# Nanobody variants against the SurA PpiC domain

The target was the PpiC domain of the chaperone SurA from Pseudoalteromonas translucida.

Target sequence: TTETRSRHILIKPSIILSEEKARSMLAGFVKDLRADKADFAKLAKEYSEDPGSALKGGEYDWADPTSYVPAFRDTLLSLKQNEISEPFRSQFGWHIVQLLD

Starting nanobody, numbered sequentially along the chain: QVQLVESGGGLVQAGGSLRLSCAASGFTDSIRAMAWFRRAPGKEREFVAAIRFILGPLYYADSVKGRFTISRDHAKNTVSLQMNSLRPEDTAVYYCAALVLSSPQVRREESYDYWGQGTRVTVSA

Modelled complex:
């Protein structure tokens, strides 16, 4: 069984928020999270633009990771438990993801 | 407000196929996921399949994996359930549901904010 539980933060580039700024914001979050200076769920609630998960800390319950879009799938499958990814791009925008189980 | 209308139910012999559709209307831009649940006579409503619109993960109950396929038609605000290799135990009223509020758990009926009236599927031996 290869189901995963994860959480993510999505930031969408727009006319007022560049690709580079979106990526840079997420890189800053990763640095703070790895230093135990931030709370993933709190950052997701404040900043994530995925409304289906943002107000619940960015969480996605157990899912087959092969059913996610390719960039998310590949990133998630590269992580160890509790590891937080570097920022990555999907058709939805820029993300970071943490593998919870 | 979101309204959901199911269609495609009917009577089919075991081993046959049906395709259910769920059309969403109203504030459809607010929908984050859609799912199918079913209720057999005398039983609790149970999860069948779901799809999240961001990132696209698909979810299936173990009892239907490999036989049912959920899909989304981006152009029509519809979600379909292709049901193959039907069995008498698949007989139920099938309900479409839409998730608008935030939830990590798409398999739970409590996560869903809007529901259709249901469409009956009867699978004869």
């Amino acid at each position: 069984t290869t189901e995963t539980r994860s959480r993510h933060i999505l930031i969408k580039p727009s006319i007022i928020l560049s690709e580079e700024k979106a990526r840079s914001m997420l890189a800053g979050f990763v640095k703070d999270l790895r230093a135990d200076k931030a709370d993933f769920a709190k950052l997701a609630k404040e900043y994530s633009e995925d409304p289906g998960s943002a107000l619940k800390g960015g969480e996605y319950d157990w899912a087959d990771p092969t059913s996610y879009v390719p960039a998310f799938r590949d990133t998630l499958l590269s992580l160890k438990q509790n590891e937080i990814s570097e920022p990555f791009r999907s058709q939805f925008g820029w993300h970071i993801v943490q593998l919870l189980d | 407000q979101v309204q959901l209308v199911e269609s495609g139910g009917g009577l089919v012999q075991a081993g046959g196929s049906l395709r259910l559709s769920c059309a969403a209307s109203g504030f459809t831009d607010s929908i984050r996921a859609m799912a199918w649940f079913r209720r057999a006579p005398g039983k609790e409503r149970e999860f069948v399949a779901a799809i999240r619109f961001i990132l696209g993960p698909l979810y299936y109950a173990d009892s239907v994996k490999g036989r049912f396929t959920i899909s989304r038609d981006h152009a029509k605000n519809t979600v379909s359930l292709q049901m193959n290799s039907l069995r008498p135990e698949d007989t139920a009223v099938y309900y479409c549901a839409a998730l608008v509020l935030s939830s990590p758990q798409v398999r739970r009926e409590e996560s869903y904010d809007y529901w259709g009236q249901g469409t009956r599927v009867t699978v004869s031996a």

Every structure and binding outcome described here was computed, not measured.

## Candidate 1: Arg32Tyr, Leu58Asn, Tyr59Leu, Arg107Lys

In the starting binder, Arg32 lay against target Pro51 and Gly52, Leu58 against Ser67, and Tyr59 against Ala63. Binder Arg107 formed a salt bridge with target Glu3 and a hydrogen bond to the Trp62 backbone. With all four replaced, predicted affinity decreased sharply. The binder could not be placed reliably, and no single mutation could be blamed. The start remained the working design.

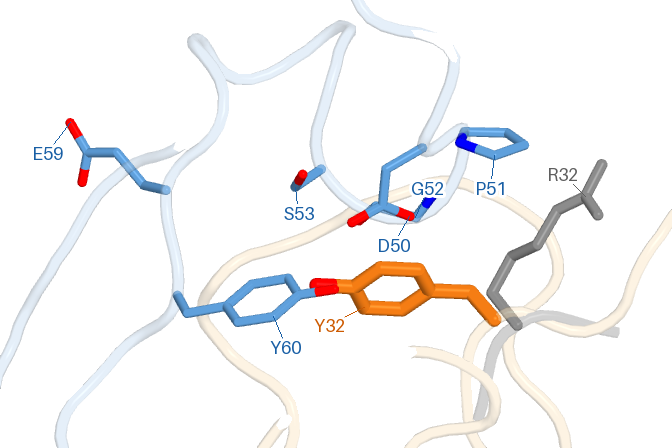
Arg32Tyr overlaid on the earlier pose near target Pro51 and Gly52, with the old side chain gray, the new one orange and target residues blue. In every panel, a dashed line is a polar contact in that particular model; the text goes by what most predictions agree on, which may be fewer bonds.

## Candidate 2: Arg32Lys, Leu58Met, Pro104Asp, Arg107Leu

Binder Arg32, Leu58 and Arg107 changed along with CDR3 Pro104, which had rested on target Lys56 and Glu59. The set was expected to reduce affinity greatly, and gave no dependable complex. Aspartate may have been repelled by target Glu59, while leucine could not keep the Glu3 salt bridge.

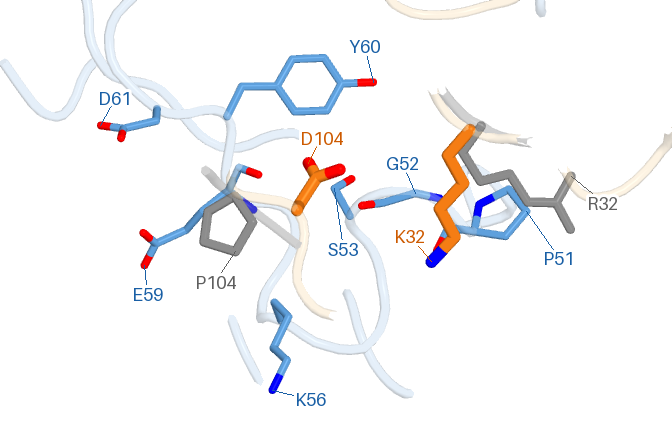
Pro104Asp and Arg32Lys overlaid on the earlier pose near target Pro51, Lys56 and Glu59.

## Candidate 3: Ser30Ile, Ile54Tyr, Ser102Asn, Gln105Arg

Binder Ser30 had no stable contact, Ile54 touched target Asp50 and Phe92, Ser102 hydrogen-bonded to the target backbone from Gly52 to Lys56, and Gln105 met target Asp61. Predicted affinity fell steeply. The binding geometry was uncertain, though larger side chains at 54 and 102 could have crowded the interface.

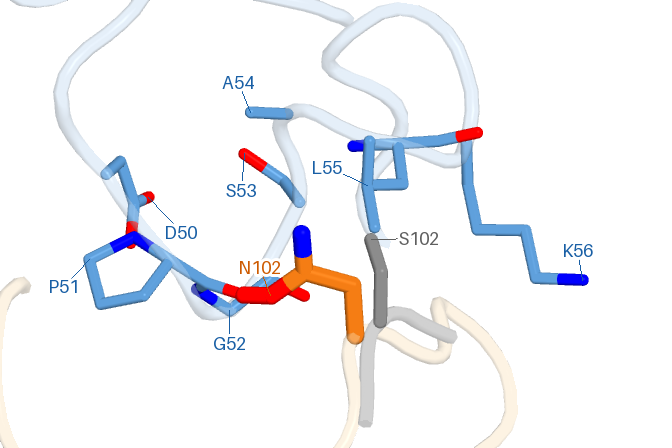
Ser102Asn beside target residues Asp50 to Lys56.

## Candidate 4: Ile54Tyr

Only CDR2 Ile54 changed, where its side chain met target Asp50 and Phe92 and its backbone bonded to target Tyr60. This sufficed for a large decrease in predicted affinity. No trustworthy pose emerged; the site probably suited a compact aliphatic group better than a long aromatic one.

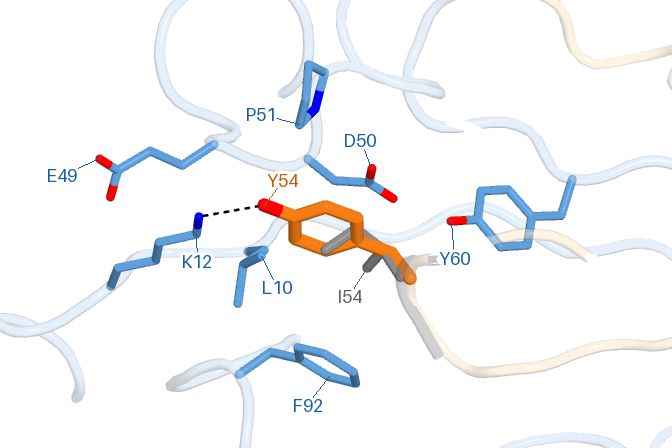
Ile54Tyr near target Asp50, Tyr60 and Phe92.

## Candidate 5: Arg32Tyr, Tyr59Val, Ser102Tyr

Tyrosines replaced binder Arg32 and Ser102, both on the target loop around Gly52, and valine replaced the ring touching target Ala63. These mutations were expected to reduce affinity severely. New contacts were unresolved, but the loop may have lacked room for the added rings.

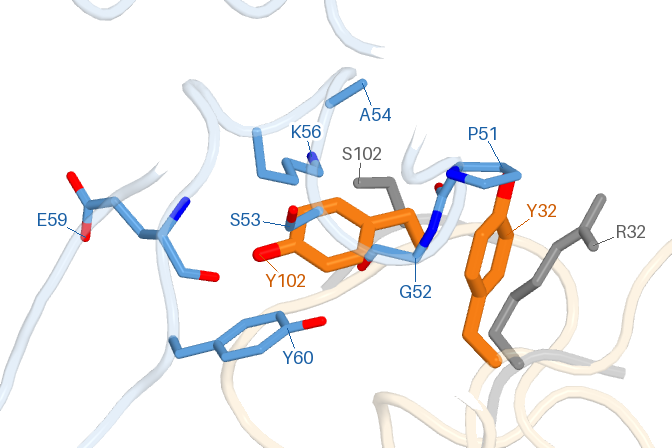
Ser102Tyr and Arg32Tyr superimposed on the earlier pose near target Pro51, Gly52 and Ser53.

## Candidate 6: Arg32Gln, Arg52Ser, Leu58Ile, Ser102Asn

Alongside binder Arg32, Leu58 and Ser102, this candidate altered CDR2 Arg52, which bonded to the target Gly52 backbone and leaned on target Tyr60. Predicted affinity decreased markedly, with no convincing placement. Serine was probably too short to replace arginine's contacts, although its effect was not isolated.

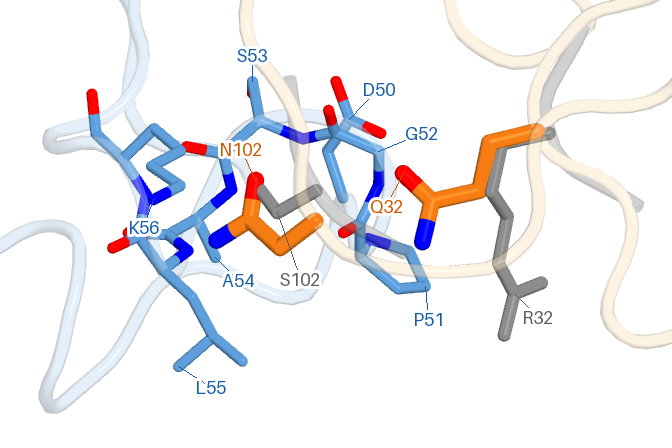
Ser102Asn and Arg32Gln superimposed on the earlier pose beside target Asp50 to Lys56.

## Candidate 7: Arg52Asn, Leu58Phe, Tyr59Asn, Ser102Phe

The three original CDR2 residues touched target Tyr60, Ser67 and Ala63, respectively, while Ser102 engaged the target's Gly52 loop. A large loss of predicted affinity followed, and the complex was poorly defined. Among several possible causes, phenylalanine lacked serine's hydrogen-bonding hydroxyl.

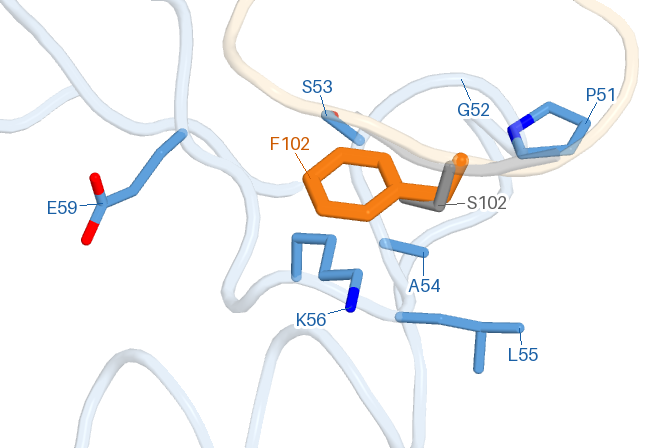
Ser102Phe overlaid on the earlier pose beside target Pro51 to Lys56.

## Candidate 8: Leu55Val

Binder Leu55 sat among target His8, Tyr60, Tyr68, Phe72, Phe92 and His95, with a backbone bond to target Val69. Valine was expected to reduce affinity drastically. No reliable structure resulted, but this shorter, beta-branched residue probably could not reach as far into the aromatic pocket.

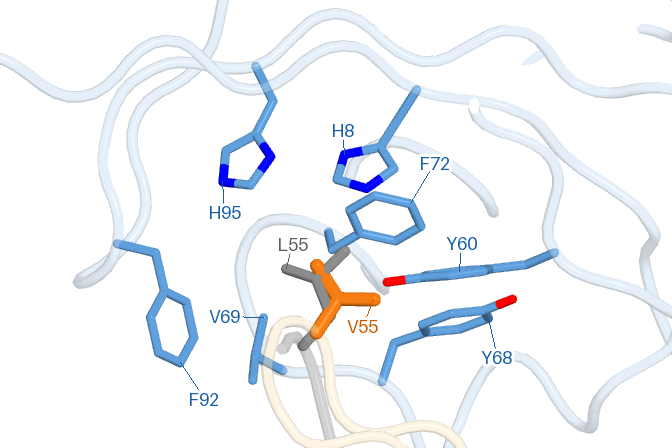
Leu55Val among target His8, Tyr68, Phe72, Phe92 and His95.

## Candidate 9: Arg52Ser, Pro104Val, Gln105Arg

Binder Arg52 had contacted target Gly52 and Tyr60, while Pro104 and Gln105 together covered target Lys56, Glu59 and Asp61. Predicted affinity dropped far below that of the working design, leaving the pose in doubt. Losing arginine's reach or proline's rigidity could have contributed.

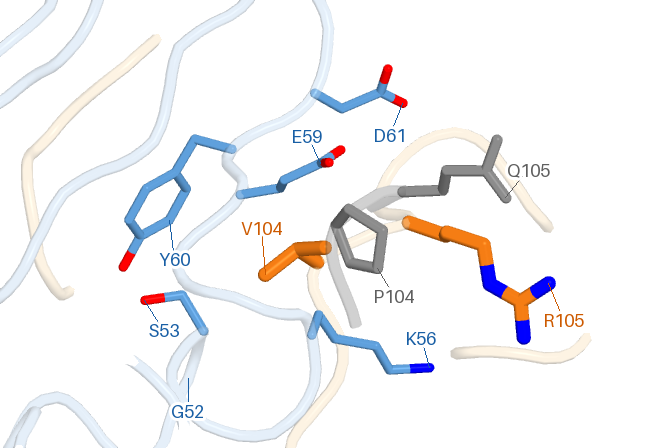
Pro104Val and Gln105Arg near target Lys56, Glu59 and Asp61.

## Candidate 10: Met34Thr, Leu101Gly, Gln105Arg, Glu109Pro

Binder Met34 and Glu109 had no persistent target contacts, Leu101 grazed target Gly52, and Gln105 rested on target Asp61. Predicted affinity increased, and this candidate became the working design.

Thr34 and Pro109 also lacked steady contacts, Gly101 brushed target Pro51 and Gly52, and Arg105 only skimmed Asp61. Binder Ser102 gained a hydrogen bond to the target Pro51 backbone but lost its bond to target Lys56 and its packing against Ser53. Glycine may have let CDR3 settle differently, and arginine may have complemented the acidic Asp61, but neither was tested alone.

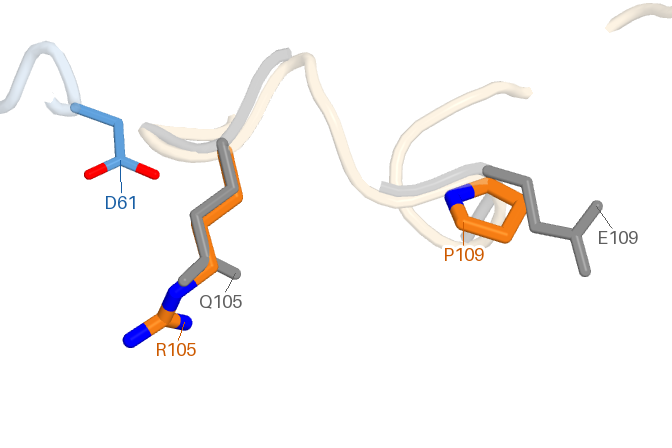
Gln105Arg and Glu109Pro with target Asp61.

## Candidate 11: Ser102Gly

Binder Ser102 now bonded to the target backbone from Pro51 to Leu55. Removing its side chain decreased predicted affinity sharply and left no credible pose. The hydroxyl probably anchored this loop, although consecutive glycines at 101 and 102 might also have made CDR3 too flexible.

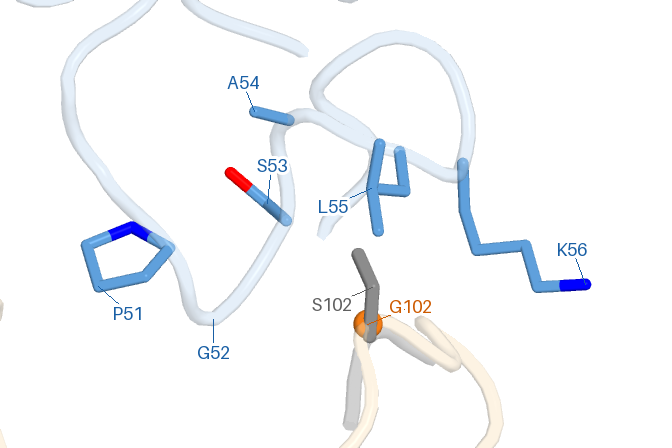
Ser102Gly beside target Pro51 to Lys56.

## Candidate 12: Leu55Phe, Ser103Thr, Arg105Lys, Arg107Gly

Binder Leu55 occupied the aromatic pocket, Ser103 shared a backbone bond with target Gly52, Arg105 grazed target Asp61, and Arg107 paired with target Glu3. The combination was expected to reduce affinity greatly. Without a dependable model, an overfilled pocket and a lost salt bridge remained only plausible explanations.

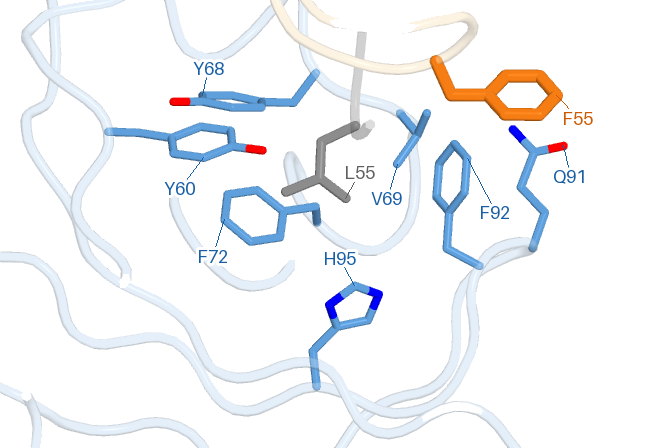
Leu55Phe laid over the earlier pose among target Tyr60, Tyr68, Phe72 and Phe92.

## Candidate 13: Gly56Leu, Ser102Leu, Pro104Arg

Binder Gly56 lightly touched target Ser67, Ser102 held the target's Gly52 loop, and Pro104 met target Lys56 and Glu59. Enlarging all three brought a steep decrease in predicted affinity. Contacts could not be assigned, though loss of the serine hydroxyl was again a likely factor.

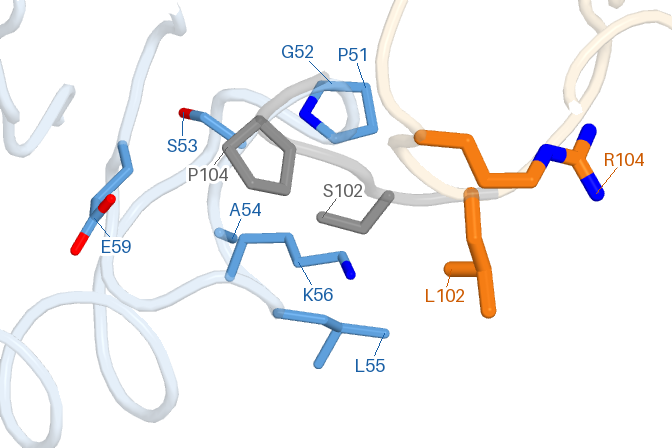
Ser102Leu and Pro104Arg near target Gly52, Lys56 and Glu59.

## Candidate 14: Tyr59Phe

This mutation removed only the hydroxyl from binder Tyr59, which lay against target Ala63. Predicted affinity decreased severely, and the binder's position became uncertain. The packing contact did not explain so large an effect, since the ring was retained.

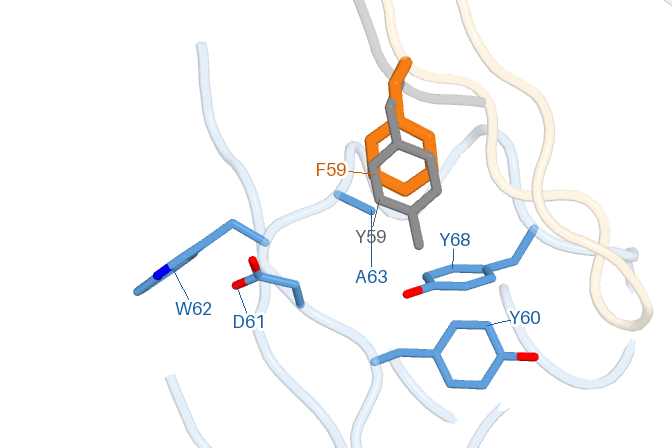
Tyr59Phe near target Asp61, Trp62 and Ala63.

## Candidate 15: Arg52Glu, Ile54Tyr, Gly101Leu, Ser102Asn

All four original binder residues touched the target stretch from Asp50 to Leu55, Gly101 only faintly. Their replacement was expected to reduce affinity strongly, and no clear binding mode remained. Ile54Tyr, already damaging alone in the starting design, may have been sufficient.

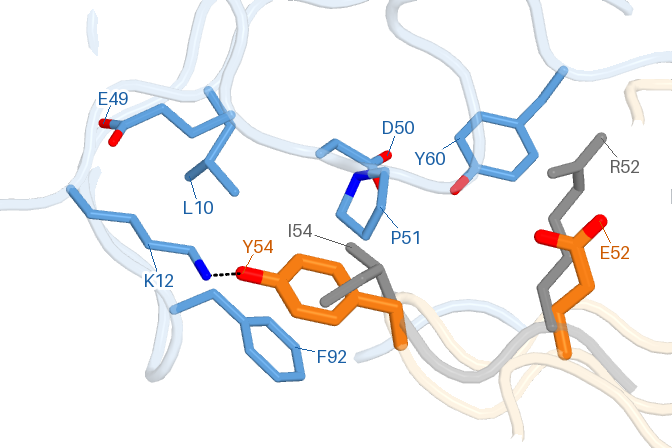
Ile54Tyr and Arg52Glu near target Asp50, Tyr60 and Phe92.

## Candidate 16: Leu55Val, Tyr59Met, Pro104Asn, Arg107Phe

Binder Leu55 had filled the aromatic pocket, while Tyr59, Pro104 and Arg107 reached target Ala63, Glu59 and Glu3, respectively. Predicted affinity fell heavily. The complex was unresolved, but the loss was consistent with the single mutations at 55 and 59.

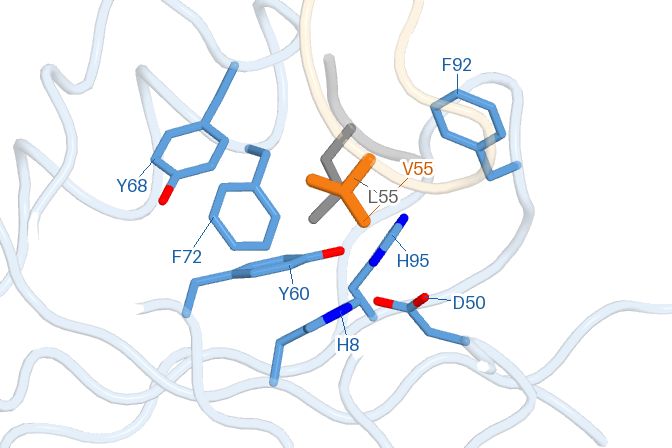
Leu55Val among target His8, Tyr60, Phe72 and Phe92.

## Candidate 17: Arg32Asn

Asparagine replaced CDR1 Arg32, which rested on target Pro51 and Gly52. Predicted affinity increased greatly, and the mutation joined the working design.

Asn32 kept the same partners. Binder Ser102 regained packing against target Ser53 while losing hydrogen bonds to the Gly52 and Ser53 backbones, so contacts alone did not explain the gain. A short, neutral side chain may have fitted this loop more easily than a long, charged one. Tyrosine, lysine and glutamine had appeared here only with other mutations, leaving their own effects unknown.

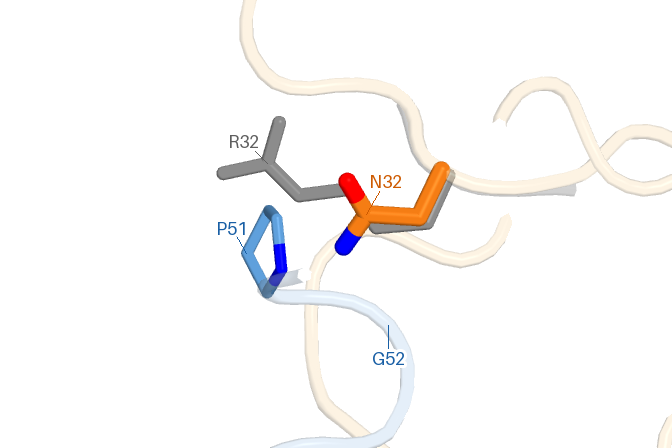
Arg32Asn beside target Pro51 and Gly52.

## Candidate 18: Thr34Met, Gly56Lys, Pro109Glu

Binder Thr34 and Pro109, neither in steady contact, returned to their starting identities, and lysine replaced Gly56, which had grazed target Ser67. The set was expected to enhance affinity and was carried forward.

Binder Lys56 lay against target Val69 and Phe92, while neighboring Pro57 lost contact with target Tyr60. Met34 and Glu109 made no lasting contacts. Lysine's methylene chain plausibly covered hydrophobic surface at the pocket's edge, but the reversions could also have contributed.

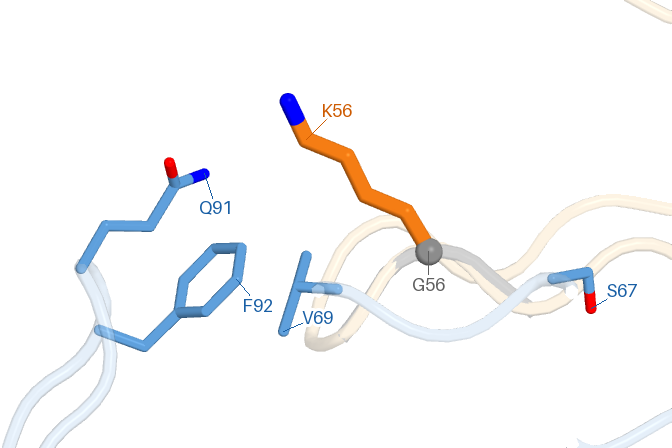
Gly56Lys near target Ser67, Val69 and Phe92.

## The resulting design

Candidate 18 was the best overall, with predicted affinity far above the start and a confidently modelled interface. It retained Arg32Asn, Gly56Lys, Leu101Gly and Gln105Arg, and in this model Arg105 formed a salt bridge with target Asp61.

Final sequence: QVQLVESGGGLVQAGGSLRLSCAASGFTDSINAMAWFRRAPGKEREFVAAIRFILKPLYYADSVKGRFTISRDHAKNTVSLQMNSLRPEDTAVYYCAALVGSSPRVRREESYDYWGQGTRVTVSA

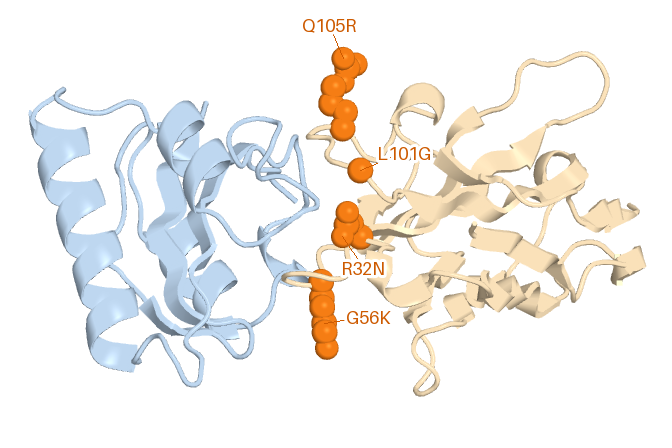
The final complex, with the target pale blue, the binder pale orange and side chains differing from the start as orange spheres.

## What the predictions favored

In CDR2, the predictions favored leucine at 55 for the target's aromatic pocket, compact isoleucine at 54 and tyrosine at 59. Against the target's Gly52 loop, they favored small polar residues: serine at binder position 102 and asparagine at 32. Single mutations supported each preference.

Evidence from combined mutations was less direct. It favored keeping binder Arg52, Leu58 and Pro104, with arginines at 105 and 107 facing target Asp61 and Glu3, glycine at 101, and a long side chain such as lysine at 56.

The changes to avoid were shortening binder Leu55, placing a bulky ring at 54, and removing the hydroxyl at 59 or 102. Even conservative substitutions at 55 and 59 carried a large predicted cost.